# Exploring a minibinder for ribosomal protein bL25

The target is large ribosomal subunit protein bL25: MEVIPLKVQKRERGSRGQLNKMRNQGLLPAVLYGKQKDDLLLSVPVKDLQTILHSEGGLNSIIALQLEGQASEDKHTVVVRDIQRDPITRSFNHVDFQQINMNEVISAELPIHFVGESVGVNAGGVIQHGIRSLQVEGMPAQLPGRIDVDITQLDLHDKLFVRDIQAPEGIEITSDPEQVVLSIVVPRAVIEKEEVTETTEATADEERTDGAKEEEKEGE

The starting binder has 89 residues: SEEEKEEFMEELLEILEENMEEIIYDYEMNPEEIDLEEIEKEAKKLSEQYSKIFRIYLKDEDYKKKFEKLRKKLLKEYMEYAKELKKNQ

A model of the two together, with the target as the first chain:
Amino acid sequence: MEVIPLKVQKRERGSRGQLNKMRNQGLLPAVLYGKQKDDLLLSVPVKDLQTILHSEGGLNSIIALQLEGQASEDKHTVVVRDIQRDPITRSFNHVDFQQINMNEVISAELPIHFVGESVGVNAGGVIQHGIRSLQVEGMPAQLPGRIDVDITQLDLHDKLFVRDIQAPEGIEITSDPEQVVLSIVVPRAVIEKEEVTETTEATADEERTDGAKEEEKEGE
Amino acid sequence: SEEEKEEFMEELLEILEENMEEIIYDYEMNPEEIDLEEIEKEAKKLSEQYSKIFRIYLKDEDYKKKFEKLRKKLLKEYMEYAKELKKNQ
């Protein structure tokens, strides 16, 4: 996974009015969290961040922050820790970056993407979804943007558990192995239909009471 | 019975709708990045699979025609929702 540059500027702590003016100019308030006590307040171009998040790495993209101006030669390698969005407009409100060391394992959350057509679905099953993402650990350069899971071999009544997912090379899945990712089930209406048929036949016993057929057996 | 056939059709359409919503789930965080062609491809594939599932359980041609009409309407409404979500960004 390639490290993606992002030009940012230092900012001072501002009022809500100052932060809203920044957002109206297409800039996003941000904070960089590192191992030091001093967090770094940043201003980030919204469109540049969106471009990075749409890349193959997604939310797990590795970013090289480039401070404009008299930036030190120390560049910050970061990942997105959290993004806050307005629940109504969906606009970015704030982003948190986490400083990382490329030589240390980090934790991440990977969306699950299903590939293939299930043999159980081809036989009349329907998919019942479980968890949508996996908690993982790995070196930053090894982390994918998602996990592709092949479901072709799942048959009717099969369940796919976290333990059944093959982790990508260099990645350890830390989610509960007993959690259900996906199940193939039969529609409920089909099951109930069969029970109704049995009840109806129980009331038509007149054919069983034709004893003339039983008397013919002795003639043999 | 006619009630049982109607119930099955309605259940299958409801499950189809729920599964189509899973396709757009990740885009709710980034609606401006919606890929309408990819979403349509995935939703159409899923919708057509439900046509096959219907035929496995119910052979009634009148209900098949009704299901196909409702299935296609649902897909159209889903794609209109996706377009509106992208447009509002």
């Amino acid at each position: 996974m390639e490290v993606i540059p992002l030009k940012v500027q230092k900012r001072e702590r501002g009022s809500r009015g100052q932060l809203n003016k920044m957002r109206n100019q297409g800039l996003l308030p941000a904070v960089l969290y590192g191992k030091q006590k001093d967090d770094l307040l940043l201003s980030v171009p919204v469109k540049d961040l969106q471009t990075i998040l749409h890349s193959e790495g997604g939310l797990n993209s590795i970013i090289a922050l480039q401070l404009e101006g008299q930036a030190s030669e120390d560049k910050h390698t970061v990942v997105v820790r959290d993004i806050q969005r307005d629940p109504i407009t969906r606009s970015f409100n704030h982003v948190d970056f986490q400083q990382i060391n490329m030589n240390e394992v980090i934790s991440a959350e990977l969306p699950i993407h299903f590939v293939g057509e299930s043999v159980g679905v081809n036989a009349g099953g329907v998919i019942q979804h479980g968890i949508r993402s996996l908690q993982v650990e790995g070196m930053p350069a090894q982390l994918p943007g998602r996990i592709d899971v092949d479901i072709t071999q799942l048959d009717l009544h099969d369940k796919l558990f976290v333990r059944d997912i093959q982790a990508p090379e260099g990645i350890e899945i830390t989610s509960d192995p007993e959690q259900v990712v996906l199940s193939i089930v039969v529609p409920r209406a089909v099951i109930e239909k069969e029970e109704v048929t049995e009840t109806t036949e129980a009331t038509a016993d007149e054919e069983r009471t034709d004893g003339a057929k039983e008397e013919e057996k002795e003639g043999e | 019975s006619e009630e049982e056939k109607e119930e099955f059709m309605e259940e299958l359409l409801e499950i189809l709708e729920e599964n189509m919503e899973e396709i757009i789930y990740d885009y709710e965080m980034n609606p401006e990045e919606i890929d309408l062609e990819e979403i349509e491809k995935e939703a159409k594939k899923l919708s057509e699979q439900y046509s096959k599932i219907f035929r496995i359980y119910l052979k009634d041609e009148d209900y098949k025609k009704k299901f196909e009409k409702l299935r296609k309407k649902l897909l159209k409404e889903y794609m209109e929702y996706a377009k509106e979500l992208k447009k509002n960004q």

Binder helices 1 and 2 lie against target V121 to R132, and also reach target P187 to V190. The loop between these helices meets target Q50, H54 and R90. All structures are modeled, and every verdict on binding is a prediction drawn from them, not a measurement. Each mutant is compared with the parent sequence, meaning the best design so far.

## 1. What does I53->S do in binder helix 2?

Result: Computed binding goes down sharply. Isoleucine rests against target G124. Serine keeps that contact and adds a hydrogen bond to the glycine backbone, but the binder shifts, and helix 1 loses contacts with target R188, A189 and V190. The new bond apparently cannot make up for the missing nonpolar bulk.

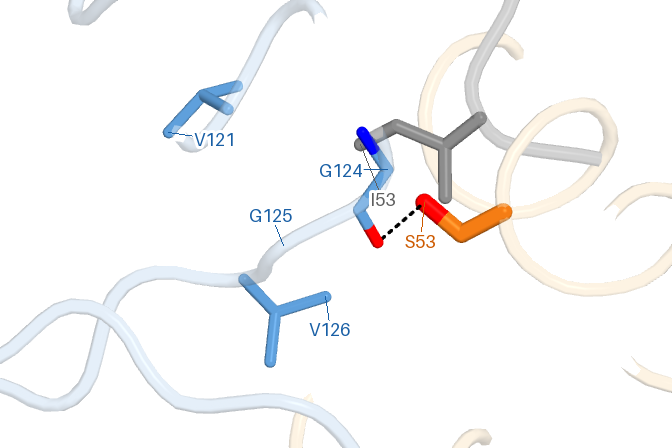
I53->S beside target V121 and G124 to V126, with the old side chain gray, the new one orange and target residues blue. Only one of the repeated predictions is pictured each time, with dashes for its possible hydrogen bonds; some don't hold up in repeat predictions, and the text doesn't count them.

## 2. How does L12->I fare in helix 1?

Result: The mutant scores far below the parent sequence. Leucine only grazes target V126 and P187, while isoleucine settles against P187, so the contacts do not explain the drop. Isoleucine branches next to the backbone, which may suit this helix poorly.

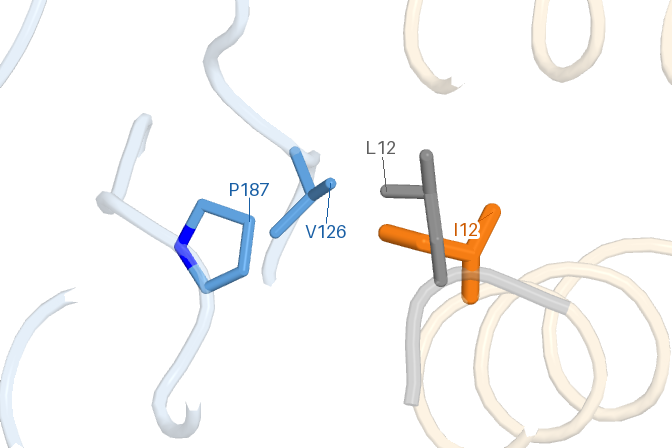
L12->I with target V126 and P187.

## 3. What follows from E32->R in the binder loop?

Result: This replacement is predicted to boost binding and joins the parent sequence. Glutamate hydrogen-bonds to target Q50, whereas arginine lies against target H54. The pose shifts, bringing binder M29 onto target P111 and binder P31 onto target L53 and L59. These nonpolar contacts may outweigh the packing lost between binder E33 and target H54, and between binder Y57 and target P187.

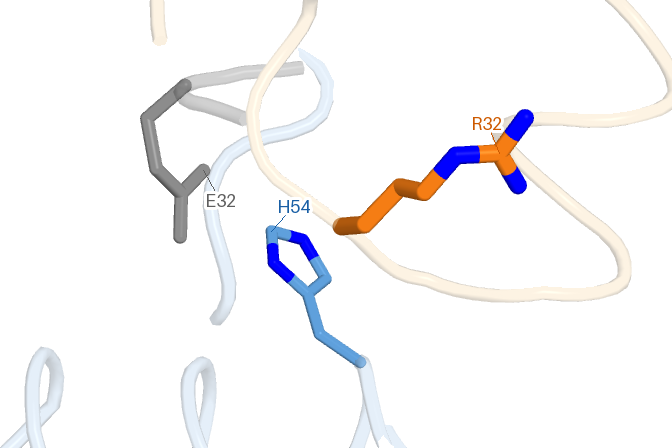
E32->R near target H54, with the old binder overlaid on the new pose.

## 4. Does E28->D in helix 1 matter?

Result: Computed binding holds about level, and E28 stays. Glutamate forms a salt bridge with target R90. The shorter aspartate pairs with both target R85 and R90, though the extra pairing brings no clear benefit.

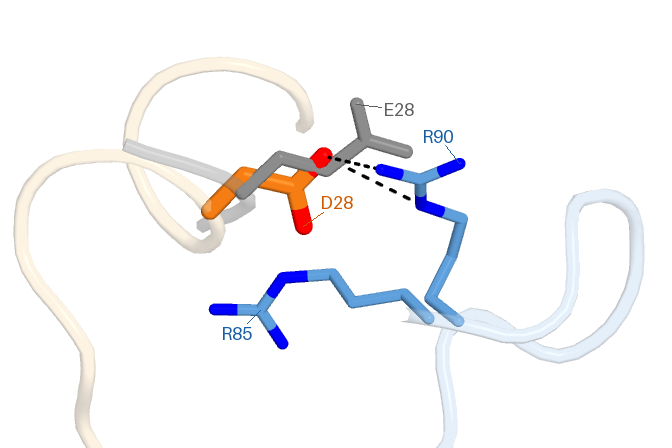
E28->D with target R85 and R90.

## 5. What happens with F8->L in helix 1?

Result: The mutant scores about the same, so F8 remains. Phenylalanine touches target A189 and V190. Leucine keeps only A189, but binder L12 and Y57 close in on target P187, perhaps compensating.

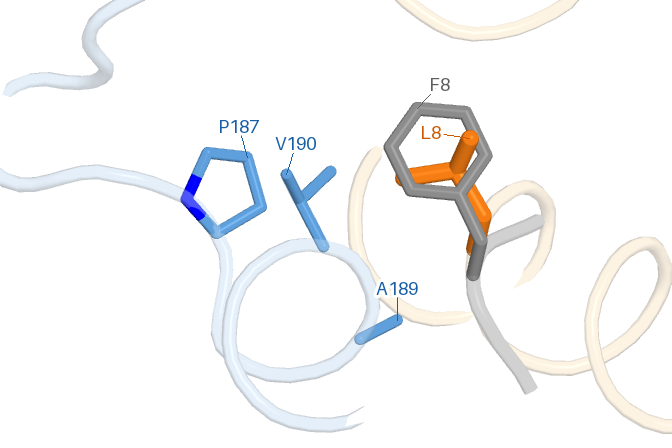
F8->L beside target P187, A189 and V190.

## 6. How does Y57->W in helix 2 compare?

Result: Predicted binding is essentially unchanged, and Y57 is kept. Like tyrosine, tryptophan hydrogen-bonds to the target G124 backbone and contacts G124 and V190, suggesting that either ring can do the job. It also reaches target V186, while binder K45 loses its salt bridge to target E117.

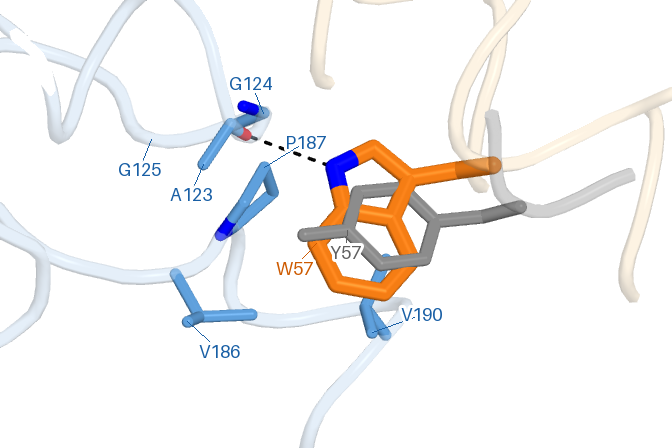
Y57->W among target G124, V186, P187 and V190.

## 7. What is the effect of E22->D in helix 1?

Result: The mutant is predicted to bind worse. Aspartate preserves glutamate's contact with target H129 and salt bridge with target R132, and even adds a hydrogen bond to H129. However, the bridge from binder K45 to target E117 disappears. Since Y57->W loses that bridge without penalty, the cause is unclear.

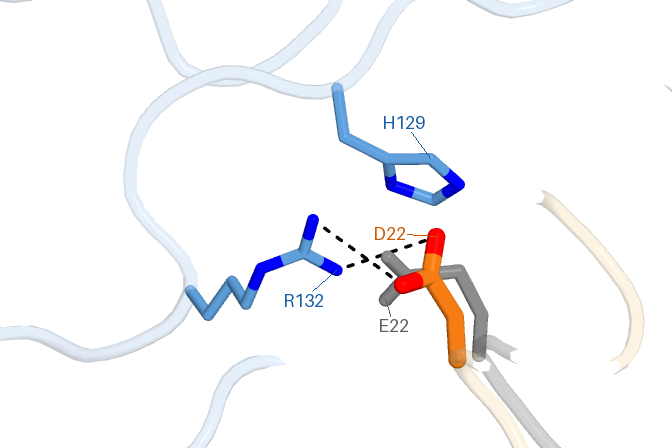
E22->D with target H129 and R132.

## 8. What does E4->Y do near the start of helix 1?

Result: Computed binding goes up, and Y4 joins R32 in the parent sequence. Glutamate scarcely reaches target V196, whereas tyrosine lies against target A189 and K193. Its ring probably extends the interface by covering the alanine and the hydrocarbon part of the lysine. Binder Y57 also regains target P187, and binder R32 adds a backbone hydrogen bond to target H54.

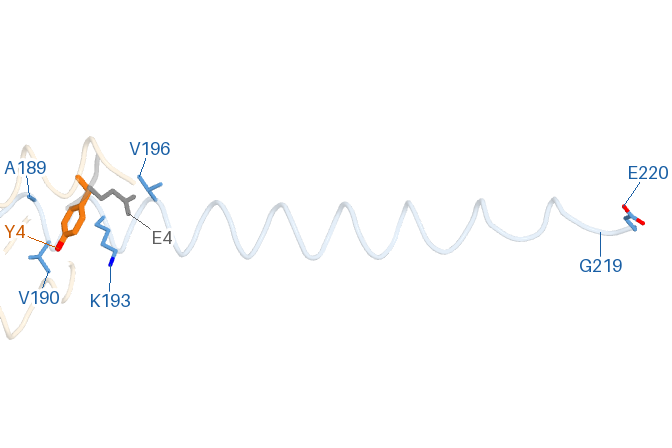
E4->Y near target A189, V190, K193 and V196.

## 9. How does L12->M fare in helix 1?

Result: It scores on a par with the parent sequence, which keeps L12. Methionine, like leucine, just brushes target V126 and P187. Both are nonpolar and comfortable in helices, which may make them interchangeable here.

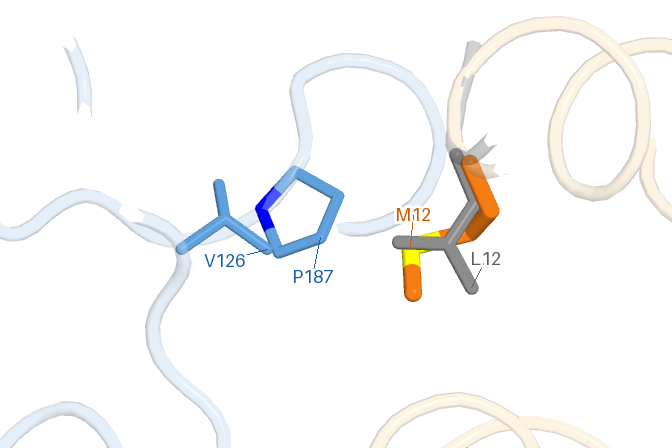
L12->M beside target V126 and P187.

## 10. What comes of N88->L in helix 3?

Result: The replacement is predicted to diminish binding. Both residues touch target T89, but the backbone hydrogen bond to target S91 forms only with asparagine. Bonds from binder R32 to target H54 and from binder K45 to target E117 also vanish, possibly adding to the cost.

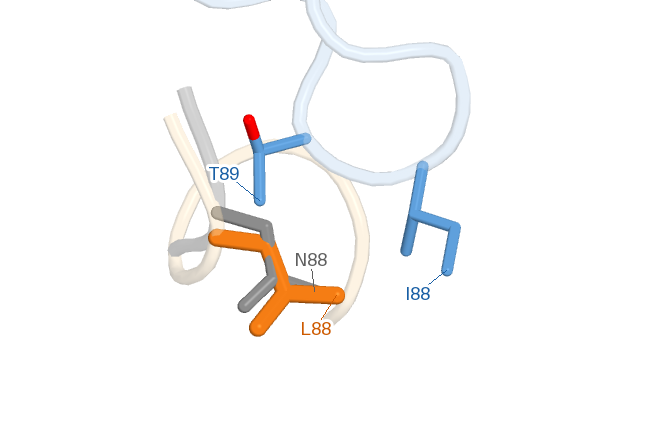
N88->L near target I88 and T89, with the old binder overlaid on the new pose.

## 11. What about N88->D at the same position?

Result: This mutant scores below the parent sequence. Aspartate has nearly asparagine's shape and stays against target T89, yet the bond to target S91 is again missing. Together with the leucine mutant, this suggests a preference for a polar but uncharged residue.

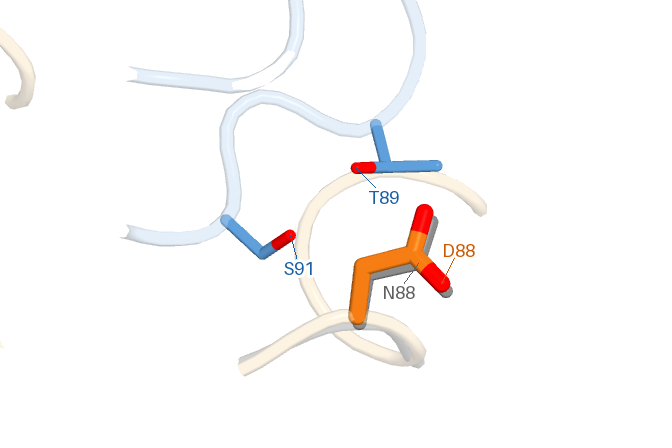
N88->D with target T89 and S91.

## 12. What does Y57->R do in helix 2?

Result: The mutant is predicted to bind far worse. Tyrosine hydrogen-bonds to the target G124 backbone and nestles against target G124, P187 and V190. Arginine loses the bond and makes only glancing contacts. A flexible, charged chain seems ill suited to this largely nonpolar patch.

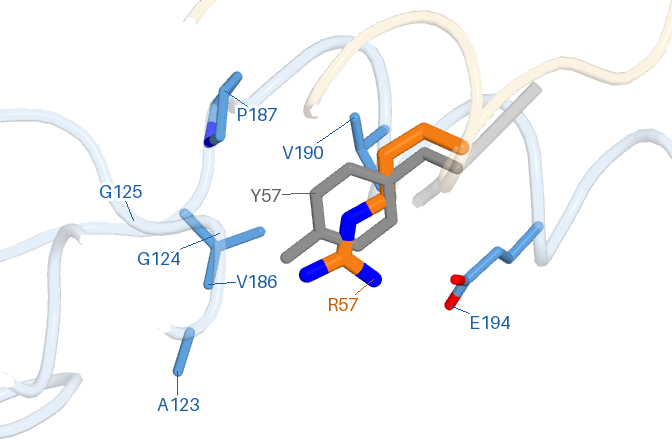
Y57->R among target G124, V186, P187 and V190.

## 13. How does R32->D in the loop compare?

Result: Computed binding goes down. Arginine leans on target H54 and makes a backbone hydrogen bond to it, while aspartate hardly meets target L53 or H54. Both acidic residues tried here trail arginine, so its length, its charge or both may matter.

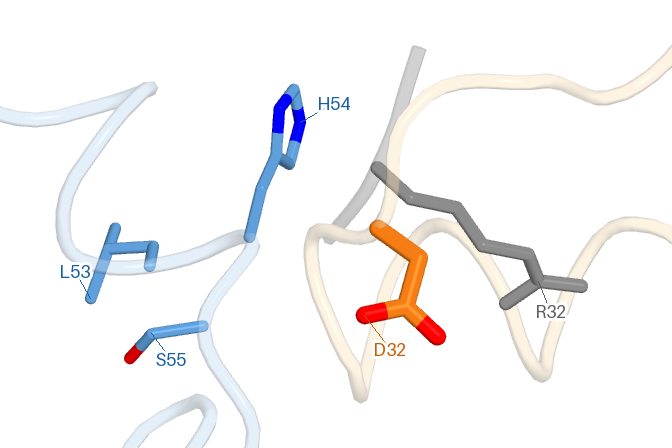
R32->D beside target L53, H54 and S55.

## 14. What is the effect of E11->W in helix 1?

Result: It is predicted to diminish binding. Glutamate sits against target P187 and R188 and hydrogen-bonds to the backbone of R188 and A189. Tryptophan retains only the P187 contact, probably because its ring cannot accept hydrogen bonds as a carboxylate does.

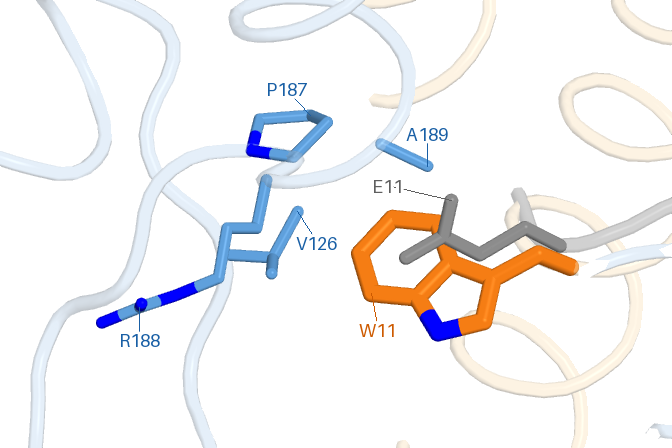
E11->W with target V126, P187, R188 and A189.

## 15. What happens with L12->G in helix 1?

Result: The mutant scores far below the parent sequence. Leucine's light touch on target V126 and P187 is gone, and the distant binder residues R32 and E33 lose contacts with target H54. Glycine may loosen the helix or leave a cavity that disturbs the binder's shape.

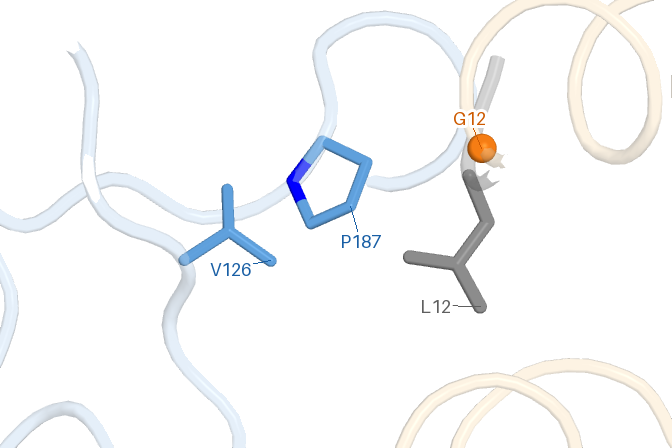
L12->G near target V126 and P187.

## 16. Does I56->L in helix 2 matter?

Result: Computed binding hardly moves, and I56 stays. Isoleucine skims target N122, A123 and G124, and leucine skims the last two. This position at the rim seems to accept either shape.

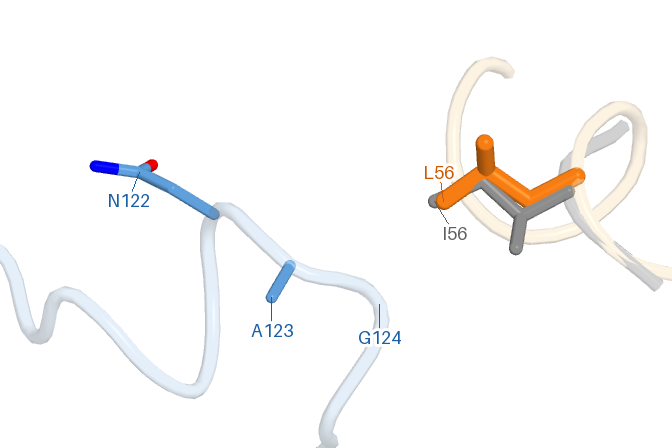
I56->L beside target N122, A123 and G124.

## 17. How does Y57->V fare in helix 2?

Result: Computed binding goes down steeply. Valine still touches target V190 but gives up tyrosine's contacts with target G124 and P187, including the hydrogen bond. It is probably too short to span the patch, and its side chain has no hydrogen-bond donor.

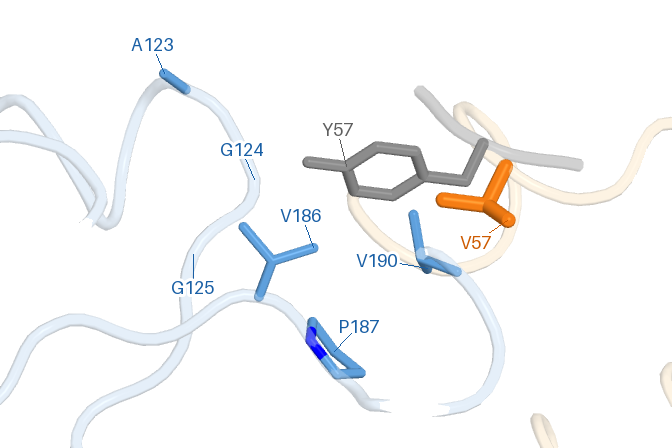
Y57->V among target G124, V186, P187 and V190.

## What does this target want from a binder?

The best design carries E4->Y and E32->R and is predicted to bind far better than the start: SEEYKEEFMEELLEILEENMEEIIYDYEMNPREIDLEEIEKEAKKLSEQYSKIFRIYLKDEDYKKKFEKLRKKLLKEYMEYAKELKKNQ

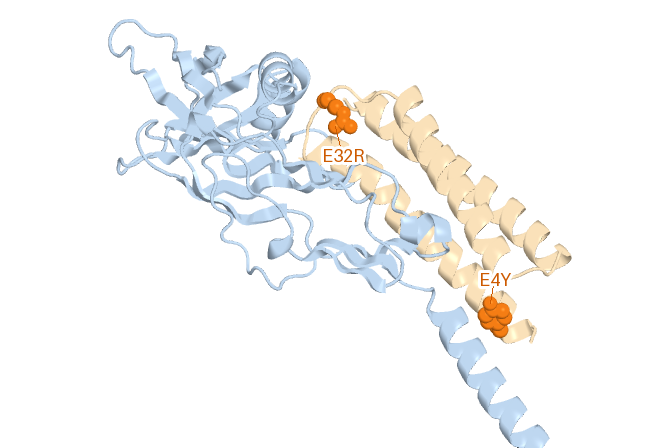
The final complex, with the target pale blue, the binder pale orange and the changed side chains, binder Y4 and R32, as orange spheres.

The predictions favor an aromatic hydrogen-bond donor, tyrosine or tryptophan, at binder position 57, linking target G124 to the patch around target V190. Nearby, they favor isoleucine at binder position 53, glutamate at 11 to bond with the target backbone, and tyrosine at 4 to cover target A189 and K193. Elsewhere they prefer glutamate at binder position 22 facing target R132, arginine at 32 against target H54, and asparagine at 88 beside target T89 and S91.

Binder position 12 does best with leucine or methionine despite making little contact, perhaps because it supports the fold. Positions 8, 28 and 56 tolerate the conservative replacements tried.

The largest predicted penalties come from serine at binder position 53, isoleucine or glycine at 12, and arginine or valine at 57. The predictions also argue against tryptophan at 11, leucine at 88, and aspartate at 22, 32 or 88. An added hydrogen bond or contact does not by itself raise computed binding, so each replacement is best judged across the whole interface.